A β-sheet poses a double problem for a binder: its edge offers backbone groups that need hydrogen-bond partners, while its face mixes greasy side chains with charged ones. The target here, a Burkholderiales protein annotated as transmembrane and possibly represented by just one domain, presents such a sheet beside a helix. Every structure and every change in binding below is predicted by computation, and none is confirmed by measurement.

Target sequence: MSRFLSFLTVLLALAACTPAFNWRDVHPEGTRLNLLLPCKPDTAHKVVPLGGQPTTLAMLGCDAGGATFAVAVADVGDAARAASVLALWQELTLANMKAAPGSRQPFALAIPGASAGVPVTRVQAQGQRADGTAVSGQAAYFAQGSQVFQVVMYAPQIAPEVADTFFSSLKFE

Starting binder, a 65-residue minibinder: KVYKLDDDLEVEVDDDDFSEEDVKELIELYKEYKKGGGKPSDKYSKKALRIFYFIVLFLFMVDIQ

Predicted structure:
């Protein structure tokens, strides 16, 4: 009787510990970037006027645990353009989410193998999803060579430990 | 498989069970979204809706209002 109850207790504990996030290594095609995503990603690409020139942007993304995770990459054709394109991209995203004034909050981030002459930034802001619902967003902006990257997490409230797991996984090989 | 949703937009769906019906629904969802449509109706398949919401995120990250 007690051994049977002990097995049921262990089984219930294992089920209760099943994670909402299934972190796996992901390597965006055509890049040297590695990161963790908590789910199997979908992929899309679009030609966008990033930095004032037609640029193919590719994105991988997925939803897990009530949060959205994505990585986007574009080759801007010239490493000298990376910093200015990333700055414009940050302002575009903040404008699209209608970021609340004064809500922008910086976070420290180091990405092994990112281009040394281009700032690595990680910021959180409060704003709205495309459907107008309130959202918190964190984004990292960085470059390697002529490739620029935006890595984002969106949630109603961002769990700091989940965000740190995600953003600290970024590295180039 | 890669599906073209617009002149300059392609999505890759790694799902052998993504049917021609799912593709048709995804295209309709995208057209409604471009016209300023609200929340999509519940008539659409879960597979089409999942890809559609991913595309909405993509456009949100890069598009100017």
């Amino acid at each position: 009787m007690s051994r049977f109850l002990s097995f049921l207790t262990v089984l219930l504990a294992l089920a209760a510990c099943t994670p909402a996030f299934n972190w796996r290594d992901v390597h965006p095609e055509g890049t040297r970037l590695n990161l963790l995503l908590p789910c199997k990603p979908d992929t899309a690409h679009k030609v966008v006027p990033l930095g004032g020139q037609p640029t193919t942007l590719a994105m991988l993304g997925c939803d897990a645990g009530g949060a959205t995770f994505a990585v986007a990459v574009a080759d801007v054709g010239d490493a000298a353009r990376a910093a200015s394109v990333l700055a414009l991209w940050q302002e575009l995203t903040l404008a699209n989410m209608k970021a609340a004034p004064g809500s922008r909050q910086p976070f420290a981030l180091a990405i092994p193998g990112a281009s040394a002459g281009v700032p690595v930034t990680r910021v959180q802001a409060q704003g709205q999803r495309a459907d107008g619902t309130a959202v918190s967003g964190q984004a990292a902006y960085f470059a390697q060579g002529s490739q620029v990257f935006q890595v984002v997490m969106y949630a109603p409230q961002i769990a700091p430990e989940v965000a740190d797991t995600f953003f600290s996984s970024l590295k180039f090989e | 498989k890669v599906y073209k949703l617009d002149d300059d937009l392609e999505v890759e769906v790694d799902d052998d069970d993504f049917s021609e019906e799912d593709v048709k629904e995804l295209i309709e969802l995208y057209k409604e979204y471009k016209k300023g449509g609200g929340k999509p109706s519940d008539k659409y398949s879960k597979k089409a809706l999942r890809i559609f919401y991913f595309i909405v995120l993509f456009l949100f990250m890069v598009d100017i209002q």

The binder's second strand pairs with the target's backbone at Thr43 and His45. Its second helix lays Phe54, Leu57, Phe58 and Met61 across the sheet around target Met59, and its tail reaches target Asn96. Each variant is built on the running best, initially this starting design.

Consider Glu10Leu with Phe54Leu. Relative to the running best, predicted affinity is lowered. Binder Leu10 keeps the backbone pairing with target His45 but loses the side-chain hydrogen bond. On the helix, Leu54 gives up the ring's contacts with target Thr43, Ala44 and Leu60, suggesting that it covers this patch too sparsely, although either edit could be responsible.

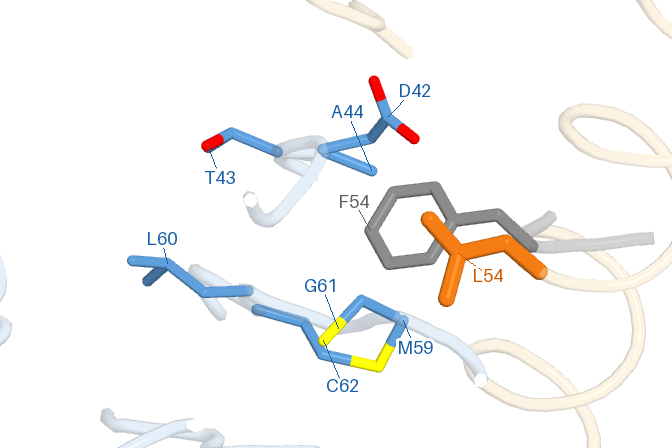
Phe54Leu, with the old side chain gray, the new one orange and target residues blue, including Asp42, Thr43, Ala44 and Met59. In every panel, a dashed line is a polar contact in that particular model; only those that persist from model to model count as bonds in the text.

The Phe60Met and Ile64Pro variant is predicted to bind better, and becomes the running best. Binder Met60 retains target Asn96 and Ala130 while releasing Met97, Arg129 and Tyr154, and Pro64 only grazes the target's helix. These sparser contacts do not explain the gain. Proline may stiffen the tail, but the two edits cannot be separated.

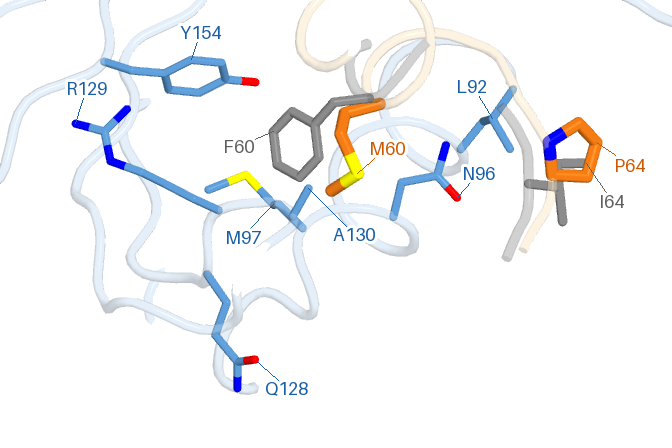
Phe60Met and Ile64Pro near target Leu92, Asn96 and Ala130.

Between the running best and Met61Ile, the prediction favors neither. At the end of the binder's helix, isoleucine keeps the packing on target Met59 and the backbone hydrogen bonds to Trp89 and Thr93, while trading Ala72 and Gln150 for contact with Thr93. Another aliphatic side chain of similar size seems to serve equally well.

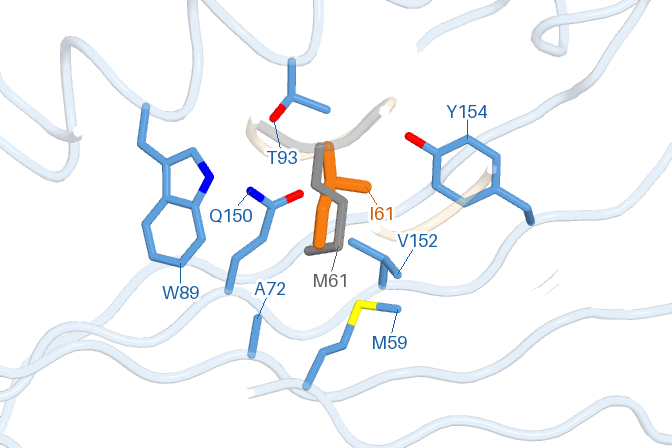
Met61Ile among target Met59, Trp89, Thr93 and Gln150.

For Ile55Phe with Met61Asn, the computed verdict is strongly detrimental. Binder position 55 barely reaches target Ala44 with either residue. Asn61 hydrogen-bonds to target Gln150 and Tyr154, but loses the packing on Met59 and Ala72 and the backbone bond to Trp89. A polar amide in this largely greasy pocket is the likelier culprit.

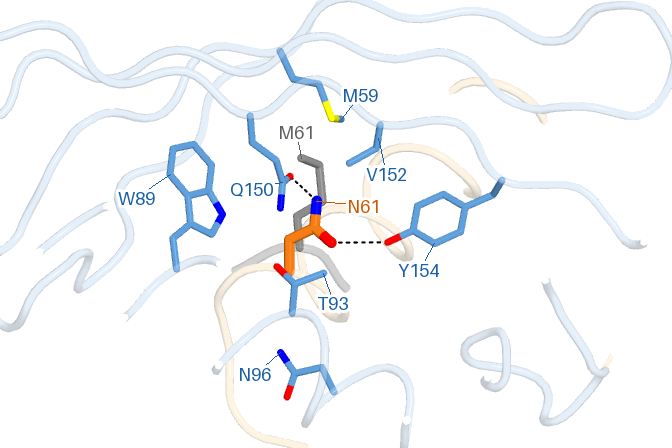
Met61Asn among target Met59, Gln150 and Tyr154.

Take Asp14Tyr with Phe54Tyr: predicted affinity falls sharply. In a binder loop, Tyr14 forfeits the salt bridge to target Lys40 and gains a backbone hydrogen bond to Asp42. Tyr54 loses target Thr43, Ala44 and Leu60, so the added hydroxyl may keep the ring from seating fully.

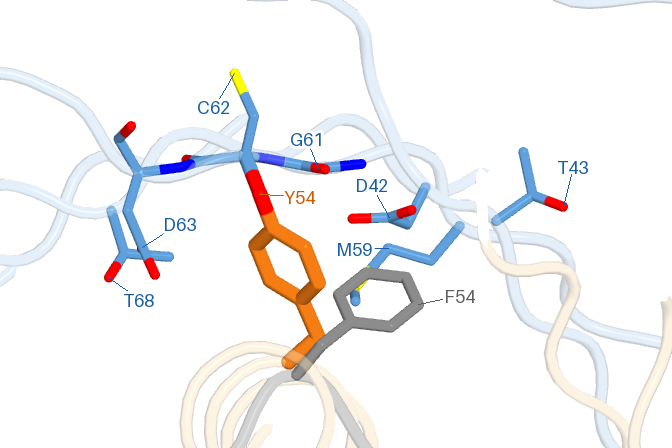
Phe54Tyr beside target Asp42, Thr43, Met59 and Gly61.

The variant carrying Asp8Asn, Arg50Gln and Met61Leu is expected to bind about as well as the running best. The binder's salt bridges to target Lys46 and Asp42 disappear, though Asn8 still hydrogen-bonds to Lys46. Leu61 keeps both backbone bonds and the packing on target Gln150. Unless the edits offset one another, neither bridge looks essential.

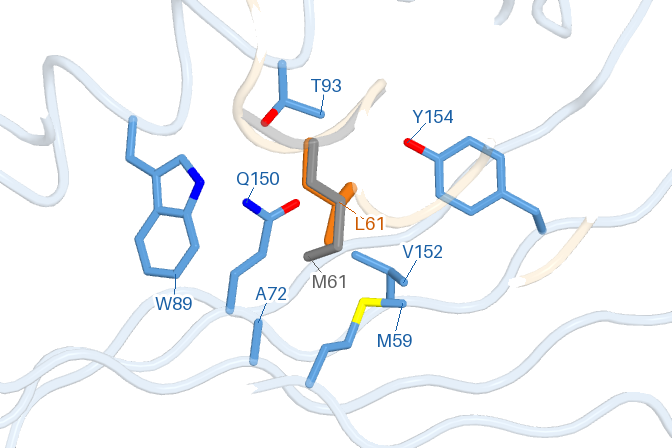
Met61Leu among target Trp89, Thr93 and Gln150.

Set against the Phe58His and Met61Phe variant, the running best is the better predicted binder. His58 leaves target Ala44, His45, Lys46 and Leu57 for Ala70 and Ala72, bringing a polar ring onto a nonpolar surface. Phe61 turns toward target Met97 and Tyr154, losing Met59 and the backbone bond to Trp89. Either displacement could be costly.

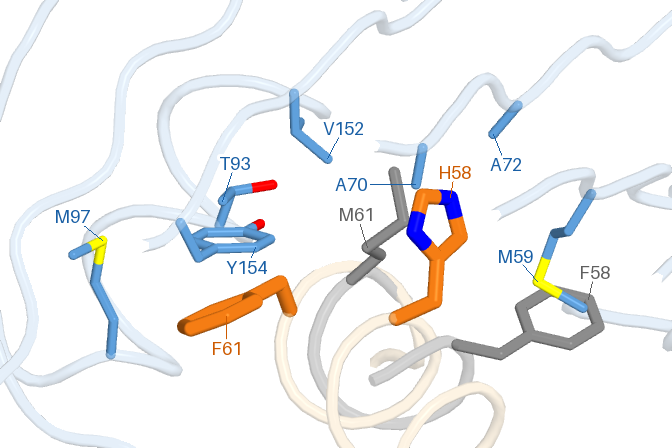
Phe58His and Met61Phe near target Met59, Ala70, Ala72, Met97 and Tyr154.

Phe58Trp alone is computed to be strongly detrimental. The indole touches the same target residues as the phenyl ring, from Ala44 to Lys46 plus Leu57 and Met59. Its neighbors suffer, however: binder Leu57 slips off target Met59, and binder Met61 loses its backbone bond to Trp89. The larger ring probably pushes the helix out of place.

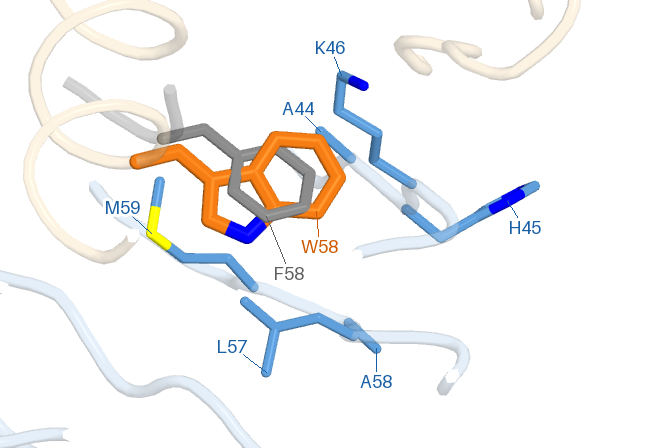
Phe58Trp against target Ala44, His45, Lys46, Leu57 and Met59.

Consider Glu12Asn, Phe54Asn and Asp63Thr together. Predicted affinity is essentially unchanged. Binder Asn12 preserves the strand pairing, and Thr63 adds packing on target Val48. Asn54 abandons the phenylalanine's patch for the target's Cys62 and Asp63. The whole binder shifts, with its Ile55 now covering target Asp42 and Thr43, which may compensate for the missing ring.

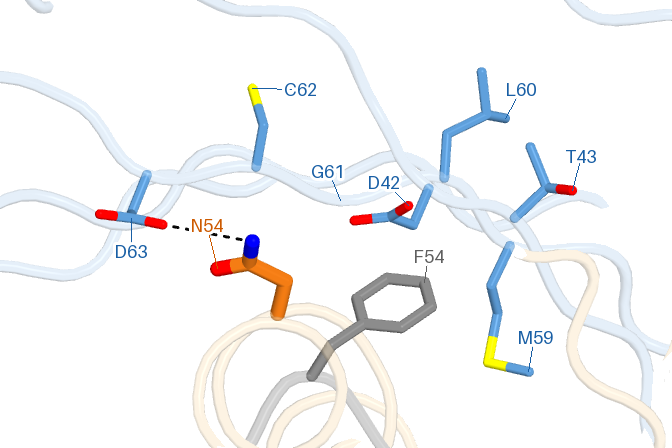
Phe54Asn near target Asp42, Thr43, Cys62 and Asp63.

The Asp14Trp variant probably binds about as well as the running best. Tryptophan exchanges the salt bridge to target Lys40 for packing along Lys40, Pro41 and Asp42, plus hydrogen bonds involving backbone. Since this loop position accepts a large aromatic, the earlier loss with two tyrosines more plausibly came from binder position 54.

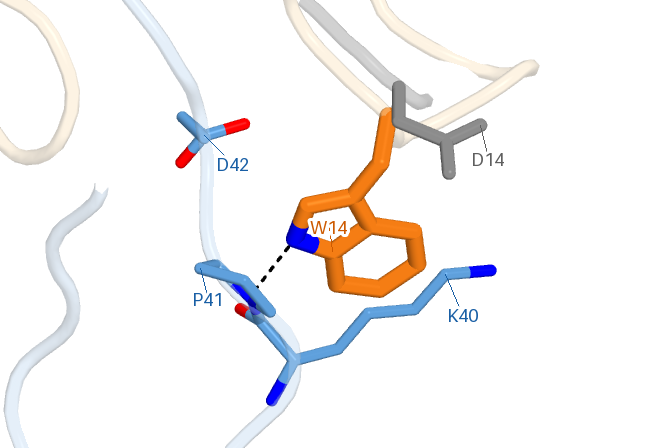
Asp14Trp beside target Lys40, Pro41 and Asp42.

Of the running best and the Asp8Asn and Phe54Ile variant, the running best is predicted to bind better. Binder Asn8 again replaces a salt bridge with hydrogen bonds, as it did in a neutral variant. Ile54 reaches only target Gly61 and Cys62, and binder Leu57 loses target Met59. A branched side chain seems a poor substitute for the flat ring.

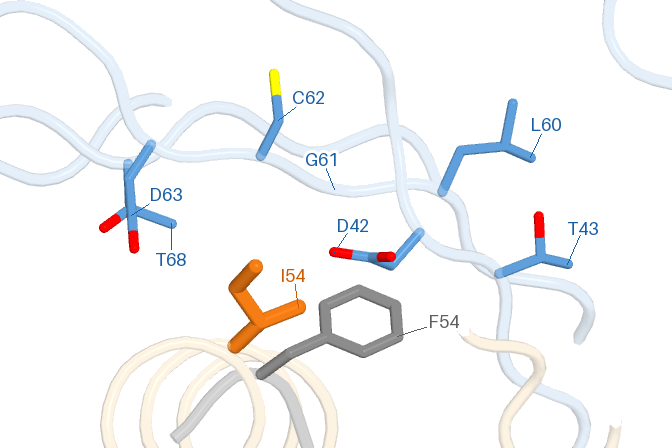
Phe54Ile near target Asp42, Leu60, Gly61 and Cys62.

On Leu57His with Met61Trp, the computed verdict is detrimental. Both new side chains hydrogen-bond to target Tyr154, but both leave target Met59, and Trp61 also loses the backbone bond to Trp89. The added polar contacts apparently cannot repay the lost hydrophobic packing.

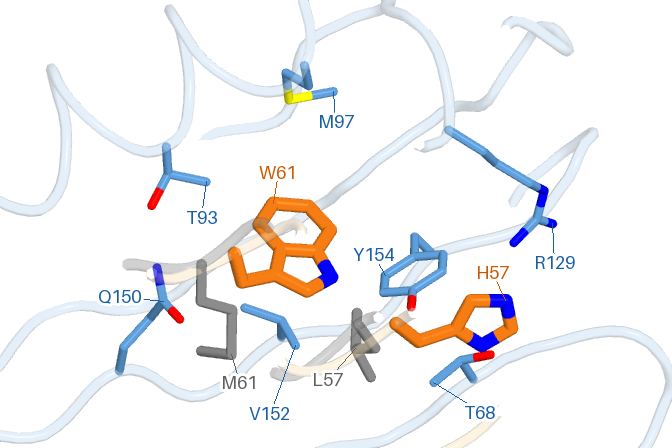
Leu57His and Met61Trp around target Thr93, Met97, Val152 and Tyr154.

Now take Val62Ala. Predicted affinity rises, and this variant becomes the running best. Just past the binder's helix, alanine keeps target Val48 and releases target Leu57 and Trp89. Meanwhile binder Asp63 forms a salt bridge with target Lys46, and Pro64 packs on target Pro49. The smaller side chain may let the tail settle more comfortably.

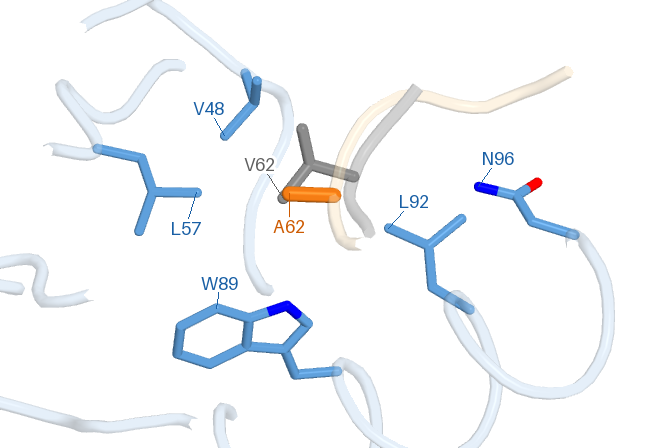
Val62Ala near target Val48, Leu57 and Trp89.

The Glu10Ser variant is expected to bind about as well as the running best. Serine drops the side-chain contacts with target His45 and keeps the backbone pairing. That pairing appears to be what matters here, which points to Phe54Leu as the likelier liability in the first variant.

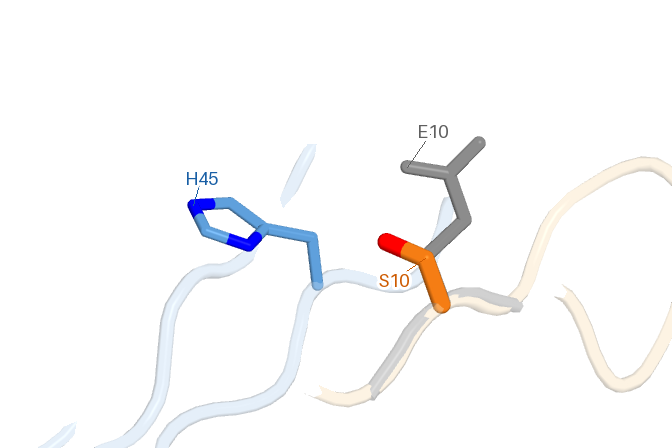
Glu10Ser opposite target His45.

Compare Arg50Tyr, Leu57Ala and Leu59Met with the running best, and the prediction favors the running best. Binder Tyr50 trades the salt bridge to target Asp42 for contacts with target Asp63, while the binder's new Met59 stays on target Lys46. Ala57 scarcely reaches target Met59 and loses Tyr154, plausibly leaving a gap, though no edit is isolated.

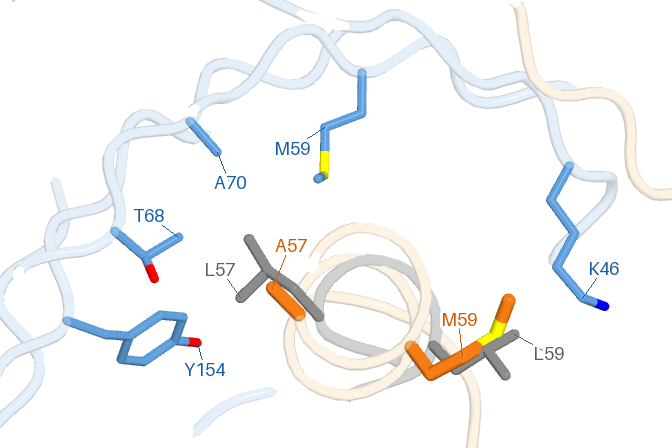
Leu57Ala and Leu59Met near target Lys46, Met59 and Tyr154.

The combination of Phe54Leu, Leu59Ile and Asp63Trp is computed to be strongly detrimental. Binder Leu54 holds only target Asp42 and Gly61, and Ile59 keeps Lys46. Trp63 replaces the salt bridge to target Lys46 with packing on Lys46, Val48 and Pro49. Thin coverage at position 54 again probably contributes, perhaps compounded by bulk in the tail.

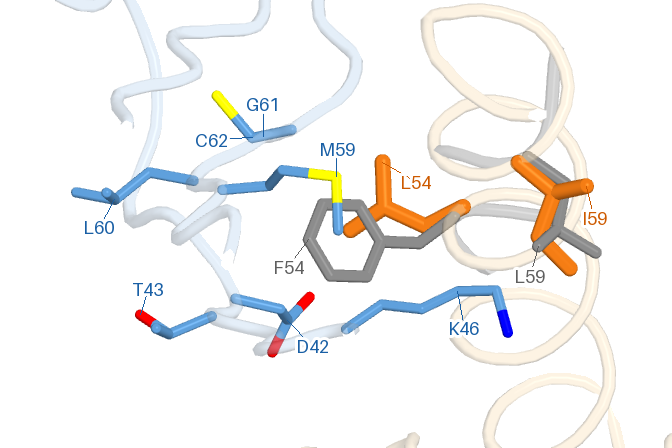
Phe54Leu and Leu59Ile near target Asp42, Lys46, Met59 and Gly61.

Consider Glu10Ser, Ile51Tyr and Phe58Leu. Predicted affinity is raised, and all three carry forward into the running best. Binder Tyr51 still packs on target Asp42 and adds a hydrogen bond to the backbone of Thr43. Leu58 releases target Ala44 and His45 but keeps Lys46, Leu57 and Met59, and binder Asp17 gains a salt bridge to target Lys40. Serine was neutral alone, so the benefit probably comes from the new hydrogen bond, an easier fit at position 58, or both.

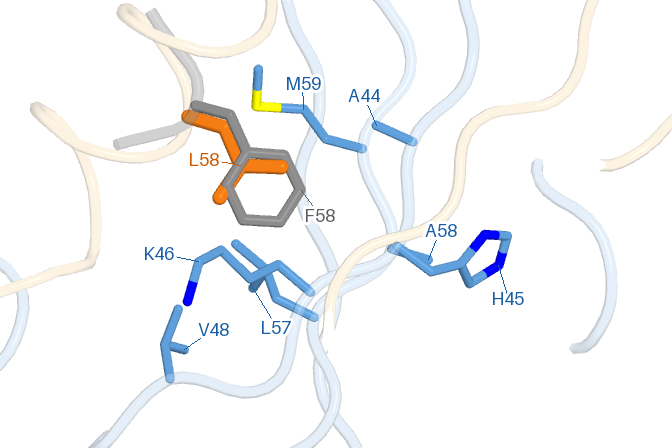
Phe58Leu against target Lys46, Leu57 and Met59.

The Tyr53Arg and Asp63Val variant probably binds about as well as the running best. Binder position 53 makes no lasting contact with the target either way. Val63 adds packing on target Lys46 and Val48 and preserves the backbone bond to Asn96, so the acid seems dispensable.

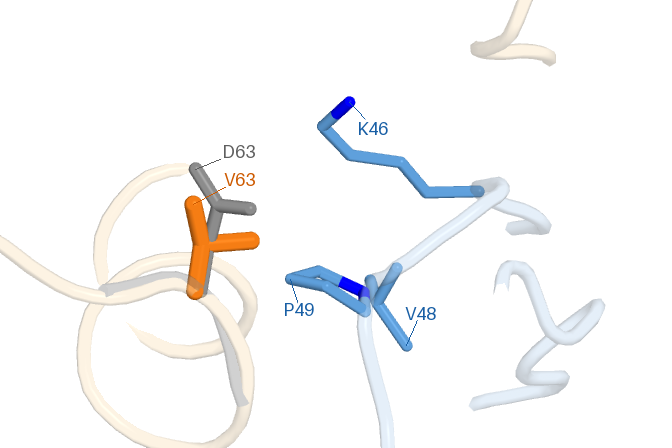
Asp63Val near target Lys46, Val48 and Pro49.

Of the running best and the variant with Asp8Glu, Ser10His and Phe54His, the running best is by far the better predicted binder. Binder Glu8 loses the salt bridge to target Lys46, while His10 gains side-chain contacts with His45. His54 hydrogen-bonds to target Asp42 but surrenders the phenylalanine's packing, and the binder's Arg50 salt bridge and Tyr51 hydrogen bond also go. The polar ring is the leading suspect.

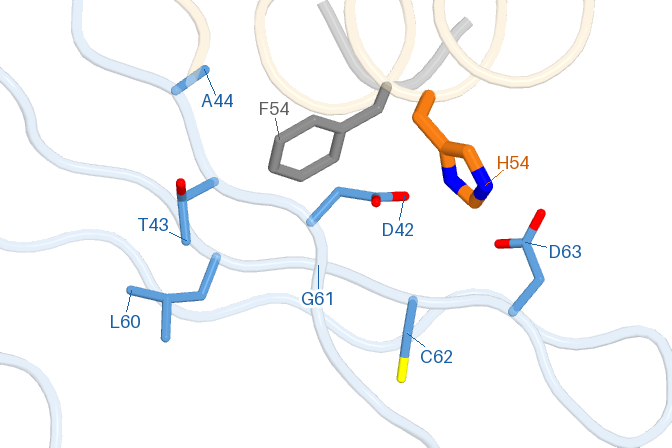
Phe54His near target Asp42, Thr43, Ala44 and Cys62.

The best design overall carries Glu10Ser, Ile51Tyr, Phe58Leu, Phe60Met, Val62Ala and Ile64Pro. It is predicted to bind far better than the starting design, with a confidently modelled interface.

Final binder: KVYKLDDDLSVEVDDDDFSEEDVKELIELYKEYKKGGGKPSDKYSKKALRYFYFIVLLLMMADPQ

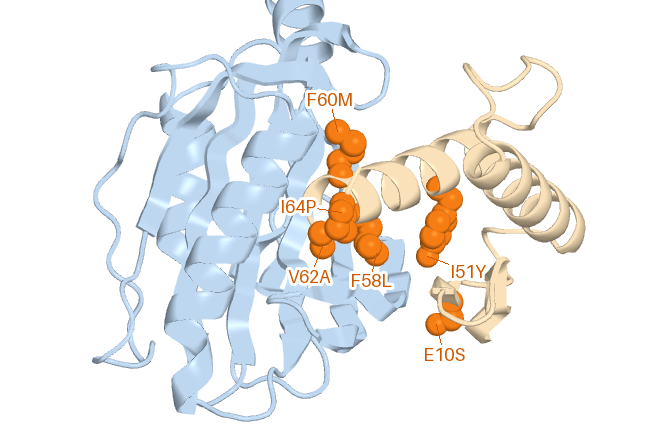
The final complex, with the target pale blue, the binder pale orange and the side chains that differ from the start as orange spheres.

The predictions favor a binder that pairs its backbone with target Thr43, His45 and Val47 through positions 12, 10 and 8, and covers the sheet around target Met59 with well-sized nonpolar side chains. Binder position 54 prefers phenylalanine: every replacement, always made alongside other edits, accompanies a predicted loss, except asparagine in a shifted pose. Leucine suits positions 57 and 58, and position 61 takes methionine, isoleucine or leucine, keeping its backbone bonded to target Trp89 and Thr93.

Around this core, the predictions favor alanine at binder position 62 and, within their combinations, tyrosine at 51, methionine at 60 and proline at 64. Individual salt bridges at the rim appear negotiable. The clearest thing to avoid is tryptophan at 58. Combined edits also warn against aromatics at 61, alanine at 57, and polar side chains at 57, 58 or 61, even when they bring new hydrogen bonds.